Side-chain edits in a minibinder against a TolB family protein

The target is a TolB family protein from Sphingobacterium endophyticum, and the sequence used may represent a single domain. The site is a set of strands and loops toward its C-terminal end.

Target sequence: MILVTSNEKEDGITVLKRNGEFVSRIVDINGERVDFNVSALWLPDNHFLMTHGDYIIRVSPPYTSGTLVKEMDYEDWGELAVDQKGTQLALRIANHIHTMDIDGYNLKQVTNSNFTESEPVFSPDGKYLLVGSYYRYSGEGFGRLWQLSIIPNDGRQYTTNPDAEDNSPGVIPVIWKGK

Starting binder, 66 residues: MTTFTFIFFGKIFELEIEDNEIKIYNKSDDAKDFTQEKTDNELILKKKKEKKGKEITYSLKLNLLE

Predicted structure:
């Protein structure tokens, strides 16, 4: 299954098979219009999460409706990630990484610093989170400076300590989540 | 042992975590311009790139928090 978000001309999410066969199109969920700015994340067993406005919504086959997971009453959040088993979520709220259960309960802040942590990724076994720290442009204009912190996924809060004076040029890696 | 796979400058690497230590292995054929350094709390993967007679070194810094 493949998710295709709308561009600026039409709202909604289109679900296709890998061969391009149409499966479903979702333009409204639980009375809320799905616009072109949604994000989507596949879960095990062909479910997916979508984010729209203040909501995280689970969508299941046959992809005609969804279930509210959580209302996110925060002004700045995103970068949702899921562990391989589909039991936990990680995301950025304001400047710091948080985790919660897949059903939206037990939200916890797990990183802290005077800087922004971003773009969390679970290890395949779920034992660790890899988080970006102090995401910035280099002083030489060569790209973005980003330091990666690896934290145990044990519900505790960890303090990242990026080197704020380091202006070495860097490139953000692409993290492969494996099977 | 825990492993992440990542791509840095088009090459495939594995980040391994074992016994509170991290290691990076190059899984691609060509590692000519890549080096690694370990400091007290960081492992640094570096890529050298020549641009108009200047050599630029790009860094990816990783640390494991306790």
């Amino acid at each position: 299954m493949i998710l295709v978000t709308s561009n600026e001309k039409e709202d909604g999410i289109t679900v296709l098979k890998r061969n391009g066969e149409f499966v479903s199109r979702i333009v409204d969920i639980n009375g809320e219009r799905v616009d072109f700015n949604v994000s989507a994340l596949w879960l095990p067993d062909n479910h997916f999460l979508m984010t729209h406005g203040d909501y995280i919504i689970r969508v299941s086959p046959p992809y005609t409706s969804g279930t509210l997971v959580k209302e996110m009453d925060y002004e700045d959040w995103g970068e949702l990630a899921v562990d391989q088993k589909g039991t936990q979520l990680a995301l950025r709220i304001a400047n710091h990484i948080h985790t919660m259960d897949i059903d939206g309960y037990n939200l916890k802040q797990v990183t802290n610093s005077n800087f922004t942590e971003s773009e969390p990724v679970f290890s395949p076994d779920g034992k660790y989170l890899l988080v970006g720290s102090y995401y910035r442009y280099s002083g030489e204009g060569f790209g973005r400076l980003w330091q990666l912190s690896i934290i145990p996924n044990d519900g505790r809060q960890y303090t990242t300590n990026p080197d704020a004076e380091d202006n070495s040029p860097g490139v953000i890696p692409v993290i492969w989540k494996g099977k | 042992m825990t492993t992440f796979t990542f791509i840095f400058f088009g090459k495939i690497f594995e980040l391994e975590i074992e016994d509170n230590e991290i290691k990076i292995y190059n899984k691609s054929d060509d590692a000519k311009d890549f080096t690694q350094e370990k400091t007290d709390n960081e492992l640094i993967l570096k890529k050298k790139k020549e641009k108009k007679g200047k050599e630029i070194t790009y860094s990816l810094k990783l640390n494991l928090l306790e």

The binder's first and sixth strands pair with the target backbone near Val174–Trp176 and Leu148–Ile150, respectively. Below, positions up to 66 belong to the binder and those above 120 to the target. All structures and binding effects are computed, and none has been tested experimentally. Each step is compared with the parent, the best design up to that point.

Step 1 makes F6I, which seems to help predicted binding. In the binder's first strand, Phe6 lies against target Pro173 and Ile175, whereas Ile6 keeps only Pro173. Binder Phe4 gains Leu129 and Ile150, and Ile22 replaces Leu15 against Ile150. The smaller, strand-favoring side chain may let its neighbors settle more closely. The edit is carried forward.

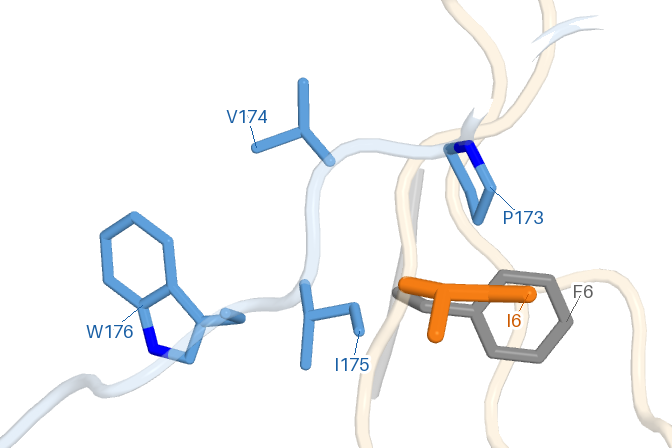
F6I beside target Pro173 to Trp176, with the old side chain gray, the new one orange and target residues blue. Each close-up shows one of several predicted models, with close polar atoms joined by dashes; the discussion ignores those that don't recur across predictions.

Step 2 makes L62I, and modeled affinity improves over the parent. In the sixth strand, Leu62 contacts target Leu148, while Ile62 reaches Ile150 too. Binder Ile6 now meets Leu148, Ile7 gains a backbone hydrogen bond to Ile175, and Thr5 switches backbone partner from Trp176 to Lys177. Broader hydrophobic packing and adjusted strand pairing may both contribute. This design becomes the parent.

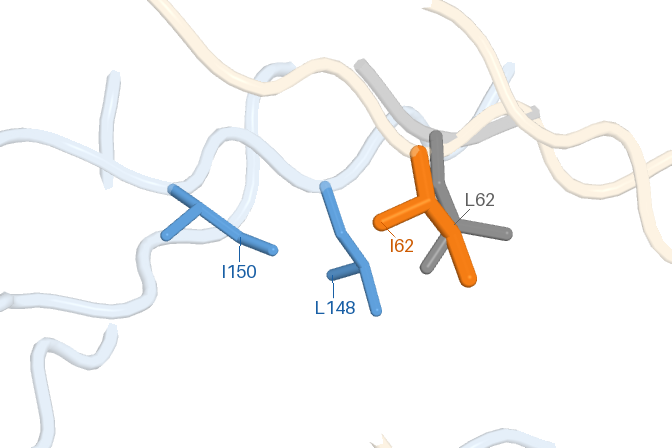
L62I with target Leu148 and Ile150.

With F9N installed in step 3, the binder is expected to be inferior. Phe9, in the loop after the first strand, rests on target Pro173 and forms a backbone hydrogen bond with it. Asn9 only grazes Val171, and the backbone bonds of Thr5 and Ile7 disappear. The ring plausibly holds this end of the strand in place.

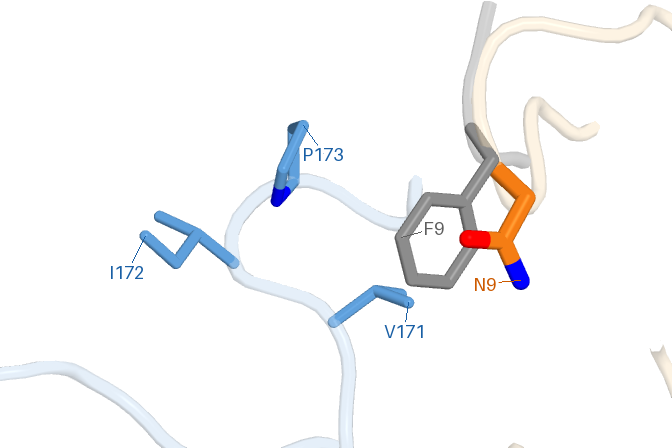
F9N near target Val171, Ile172 and Pro173.

Introducing I6P in step 4 sharply decreases predicted affinity. Ile6 packs against target Leu148, but the proline variant cannot be placed on the target reliably. Proline lacks an amide hydrogen and restricts the backbone, so it probably disrupts the pairing strand.

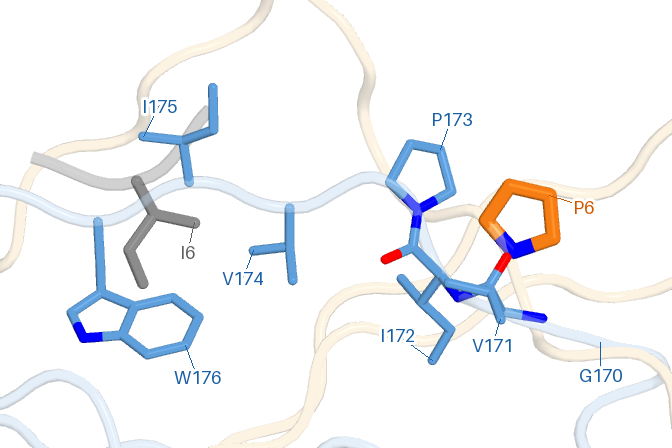
I6P laid onto the parent's pose, beside target Gly170 to Trp176.

Step 5 makes E66D, which seems to do nothing to modeled binding. The binder's terminal Glu66 brushes target Arg156 and Tyr158, and Asp66 brushes only Tyr158, so little is at stake in shortening it.

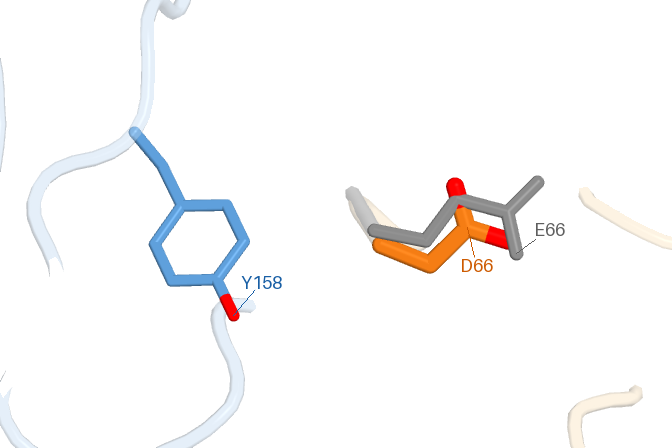
E66D near target Tyr158.

Step 6 combines E42F and S59P, and predicted affinity stays near the parent's. Phe42, in the fifth strand, replaces a negative charge near target Asp163 and contacts Gln147. Pro59 meets Ser168, whereas Ser59 skims Ile172. Binder Ile62 loses Ile150, so gains and losses may cancel. The parent stays.

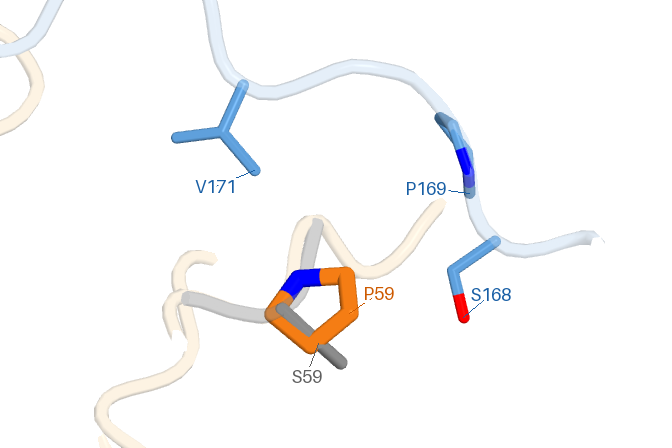
S59P with target Ser168, Pro169 and Val171.

With N63K in step 7, the binder is predicted to be about equivalent. Lys63 adds contact with target Gln147 and preserves the backbone hydrogen bonds of Asn63 to Leu148 and Ile150. This position apparently works mainly through its backbone, and the edit is not kept.

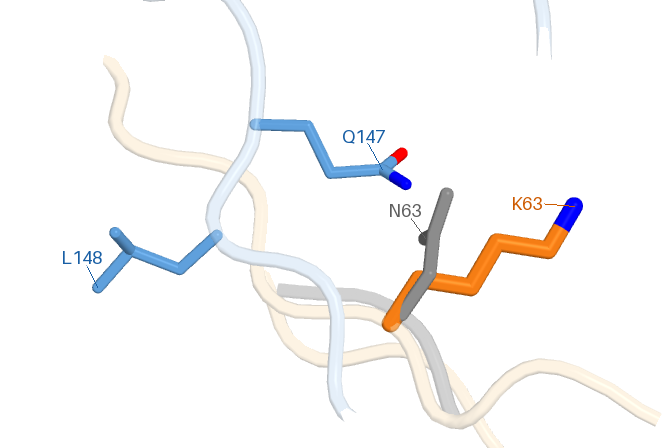
N63K with target Gln147 and Leu148.

Introducing L65E in step 8 lowers computed affinity. Like Leu65, Glu65 lies against target Ser149, Ile151, Tyr158 and Thr160, and it adds a hydrogen bond to Ser149. That bond may not repay the cost of partly burying a charge beside Ile151 and Tyr158. Binder Phe9 also loses its backbone bond to Pro173.

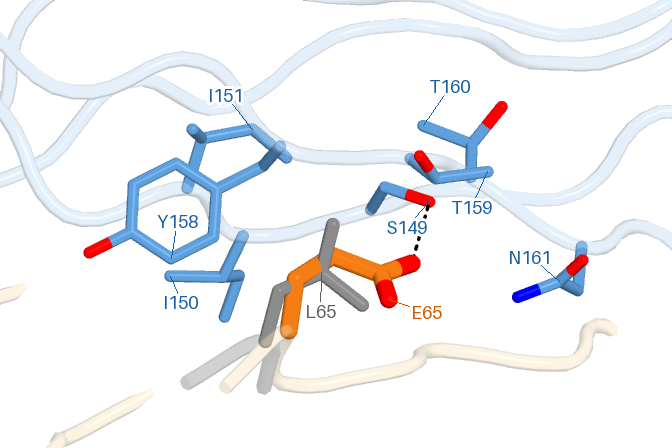
L65E among target Ser149, Ile151, Tyr158 and Thr160.

Step 9 makes S59A, with no apparent effect on predicted binding. Both side chains make only marginal contact with target Ile172, suggesting that the hydroxyl is dispensable.

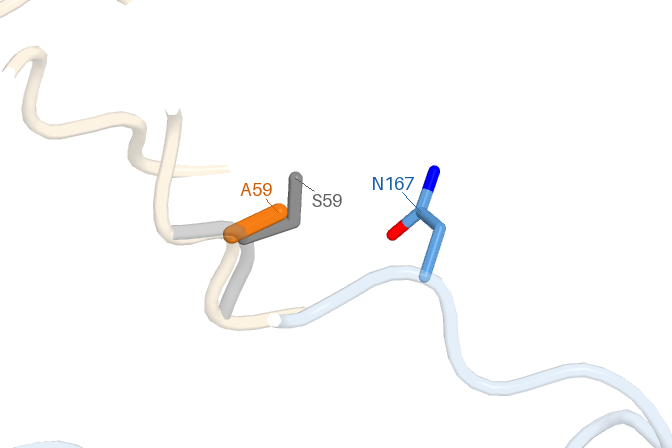
S59A near target Asn167.

Step 10 makes E66V, and modeled affinity is retained. Val66 remains at the fringe of target Tyr158, while binder Leu65 loses Ser149. The terminal side chain's charge appears unimportant.

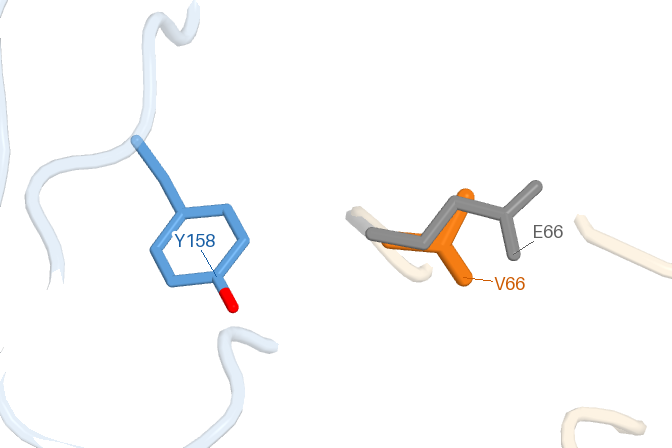
E66V near target Tyr158.

With E66L in step 11, the binder is again expected to match the parent. Leu66 only skims target Pro152 and Tyr158, binder Ile6 trades Leu148 for Trp176, and Leu65 loses Ser149. Added hydrophobic bulk evidently finds little to grip here, and Glu66 stays.

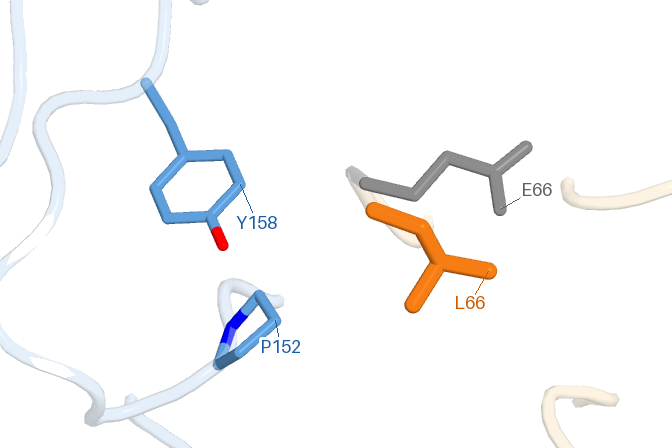
E66L near target Pro152 and Tyr158.

Introducing L60F and L65F in step 12 greatly decreases predicted affinity. Leu60 bridges target Leu148 and Val174, whereas Phe60 gives up Val174 for Trp146 and Gln147. Phe65 keeps the partners of Leu65. Elsewhere, binder Ile6, Ile22 and Ile56 lose their respective contacts with Leu148, Ile150 and Pro169. The larger rings may crowd the interface, but their effects cannot be separated.

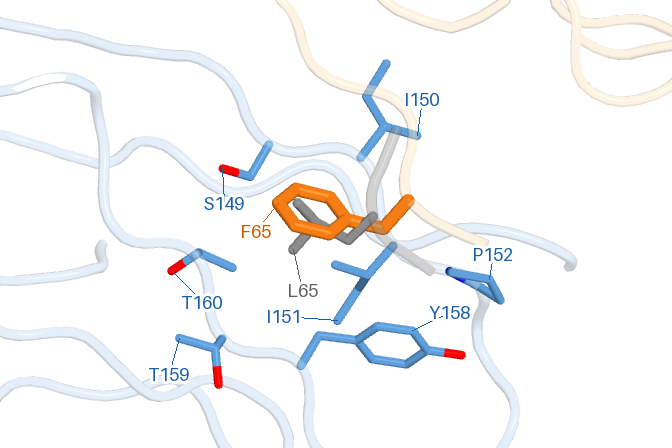
L65F among target Ser149, Ile151, Tyr158 and Thr160.

Step 13 makes L60I, which seems to hurt modeled binding. Ile60 keeps target Leu148 but exchanges Val174 for Trp146 and Pro173. Binder Thr5 returns to pairing with Trp176, and Ile7 loses its bond to Ile175, undoing shifts seen in step 2. Both replacements of Leu60 lose Val174, suggesting that leucine's shape suits the space between the two target strands.

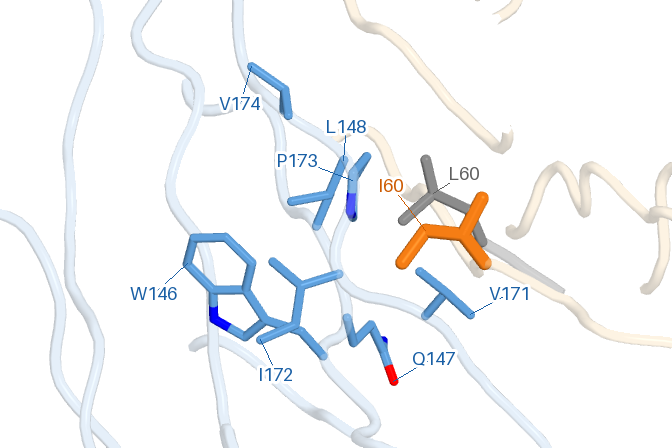
L60I with target Trp146, Leu148, Pro173 and Val174.

Step 14 combines F4I and F9Y, and predicted affinity falls far below the parent's. Phe4 spans target Val121, Phe122, Ser123, Tyr128, Leu129 and Leu130, while Ile4 reaches only Leu130 and Ile150. Tyr9 leaves Pro173 for Val171, and Thr5 and Ile7 lose their backbone bonds to Lys177 and Ile175. An underfilled pocket and a displaced loop are both plausible causes, and neither edit is tested alone.

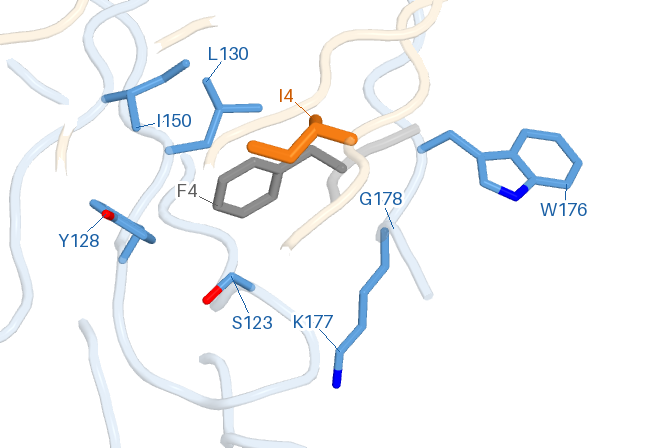
F4I with target Ser123, Tyr128, Leu130 and Ile150.

With I6F in step 15, the binder is expected to be inferior. The restored phenylalanine loses the contact of Ile6 with target Leu148 and only brushes Ile175 and Trp176. As in step 1, the ring seems to fit less well than isoleucine.

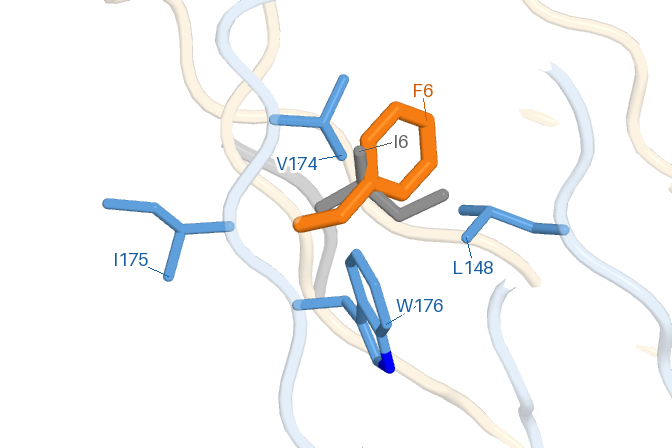
I6F near target Leu148, Ile175 and Trp176.

Introducing F8G in step 16 strongly decreases computed affinity. Phe8 covers target Ile172, whereas Gly8 hardly reaches Val171, and neighboring Phe9 loses its packing and backbone bond with Pro173. Glycine removes a hydrophobic surface and probably loosens the end of the first strand.

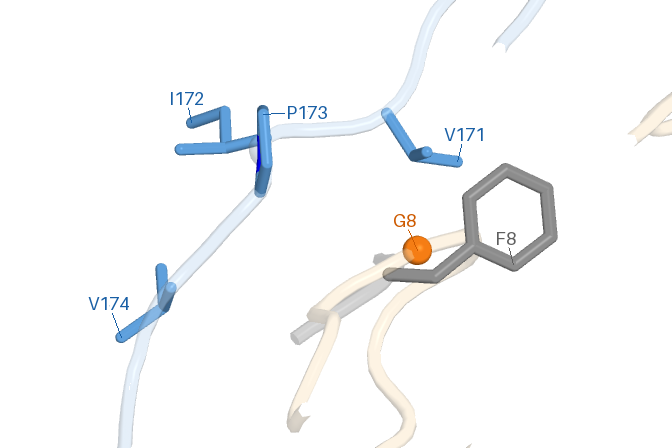
F8G beside target Val171 to Val174.

Step 17 combines T2S and I56V, which together seem to help predicted binding. Ser2 loses the contact of Thr2 with target Ser123, keeps Tyr128 and the hydrogen bond to Asp125, and adds a backbone bond to Asp125. Val56 rests on Pro169 as Ile56 does. Binder Met1 and Thr5 gain backbone bonds to Asp125 and Lys179, respectively. The N-terminus may be seated more closely, although neither edit can be credited alone. Both are carried forward.

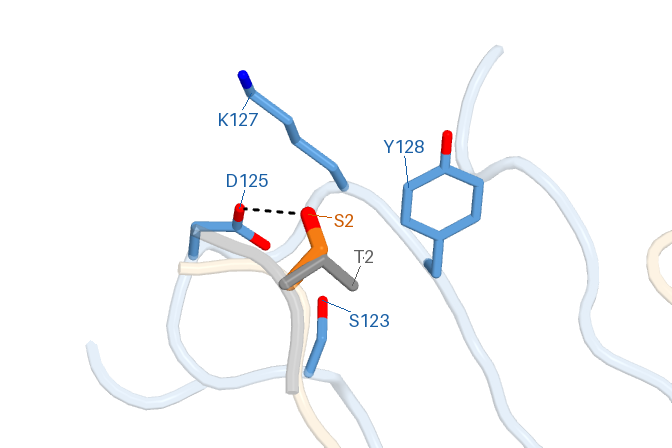
T2S with target Ser123, Asp125 and Tyr128.

Step 18 makes F9N on the new parent, and modeled affinity diminishes. Asn9 again leaves target Pro173 for slight contact with Val171. Binder Phe8 loses Ile172 and Thr5 loses its backbone bond to Lys179, reinforcing the inference that Phe9 steadies the strand.

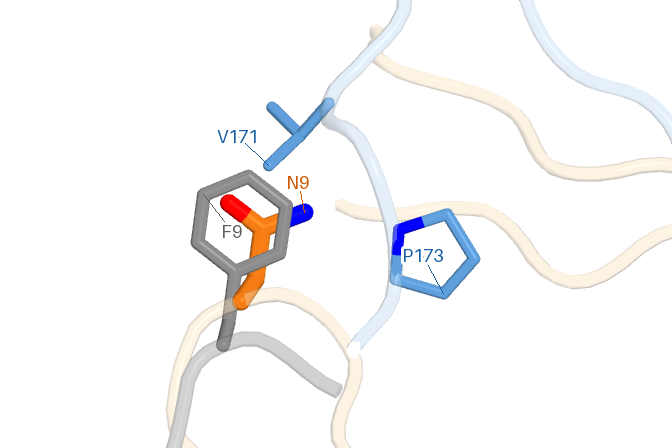
F9N near target Val171 and Pro173.

The best design overall comes from step 17 and carries T2S, F6I, I56V and L62I. It is predicted to bind far better than the starting design, with a confidently modeled interface.

Final binder: MSTFTIIFFGKIFELEIEDNEIKIYNKSDDAKDFTQEKTDNELILKKKKEKKGKEVTYSLKINLLE

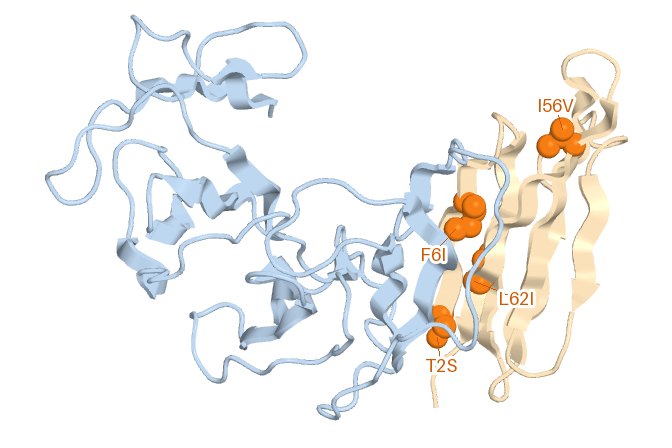
The final complex, with the target pale blue, the binder pale orange and side chains that differ from the start as orange spheres.

The predictions favor a binder that pairs backbone with both target edges, through positions 5, 7 and 9 along Pro173–Lys179 and positions 61, 63 and 65 along Leu148–Ile150, with well-fitted hydrophobic side chains alongside. Phenylalanine is favored at position 8 on Ile172 and at position 9 on Pro173, and probably at position 4 in the pocket around Phe122, Tyr128 and Leu130. Isoleucine suits positions 6 and 62, while leucine suits position 60, between Leu148 and Val174, and position 65, against Tyr158. Serine at position 2, bonded to Asp125, and valine at position 56, on Pro169, are favored as a pair. Positions 59, 63 and 66 tolerate the substitutions tried without gain. The predictions disfavor proline or phenylalanine at position 6, glycine at 8, asparagine at 9, isoleucine at 60, glutamate at 65, and the combinations F4I with F9Y and L60F with L65F.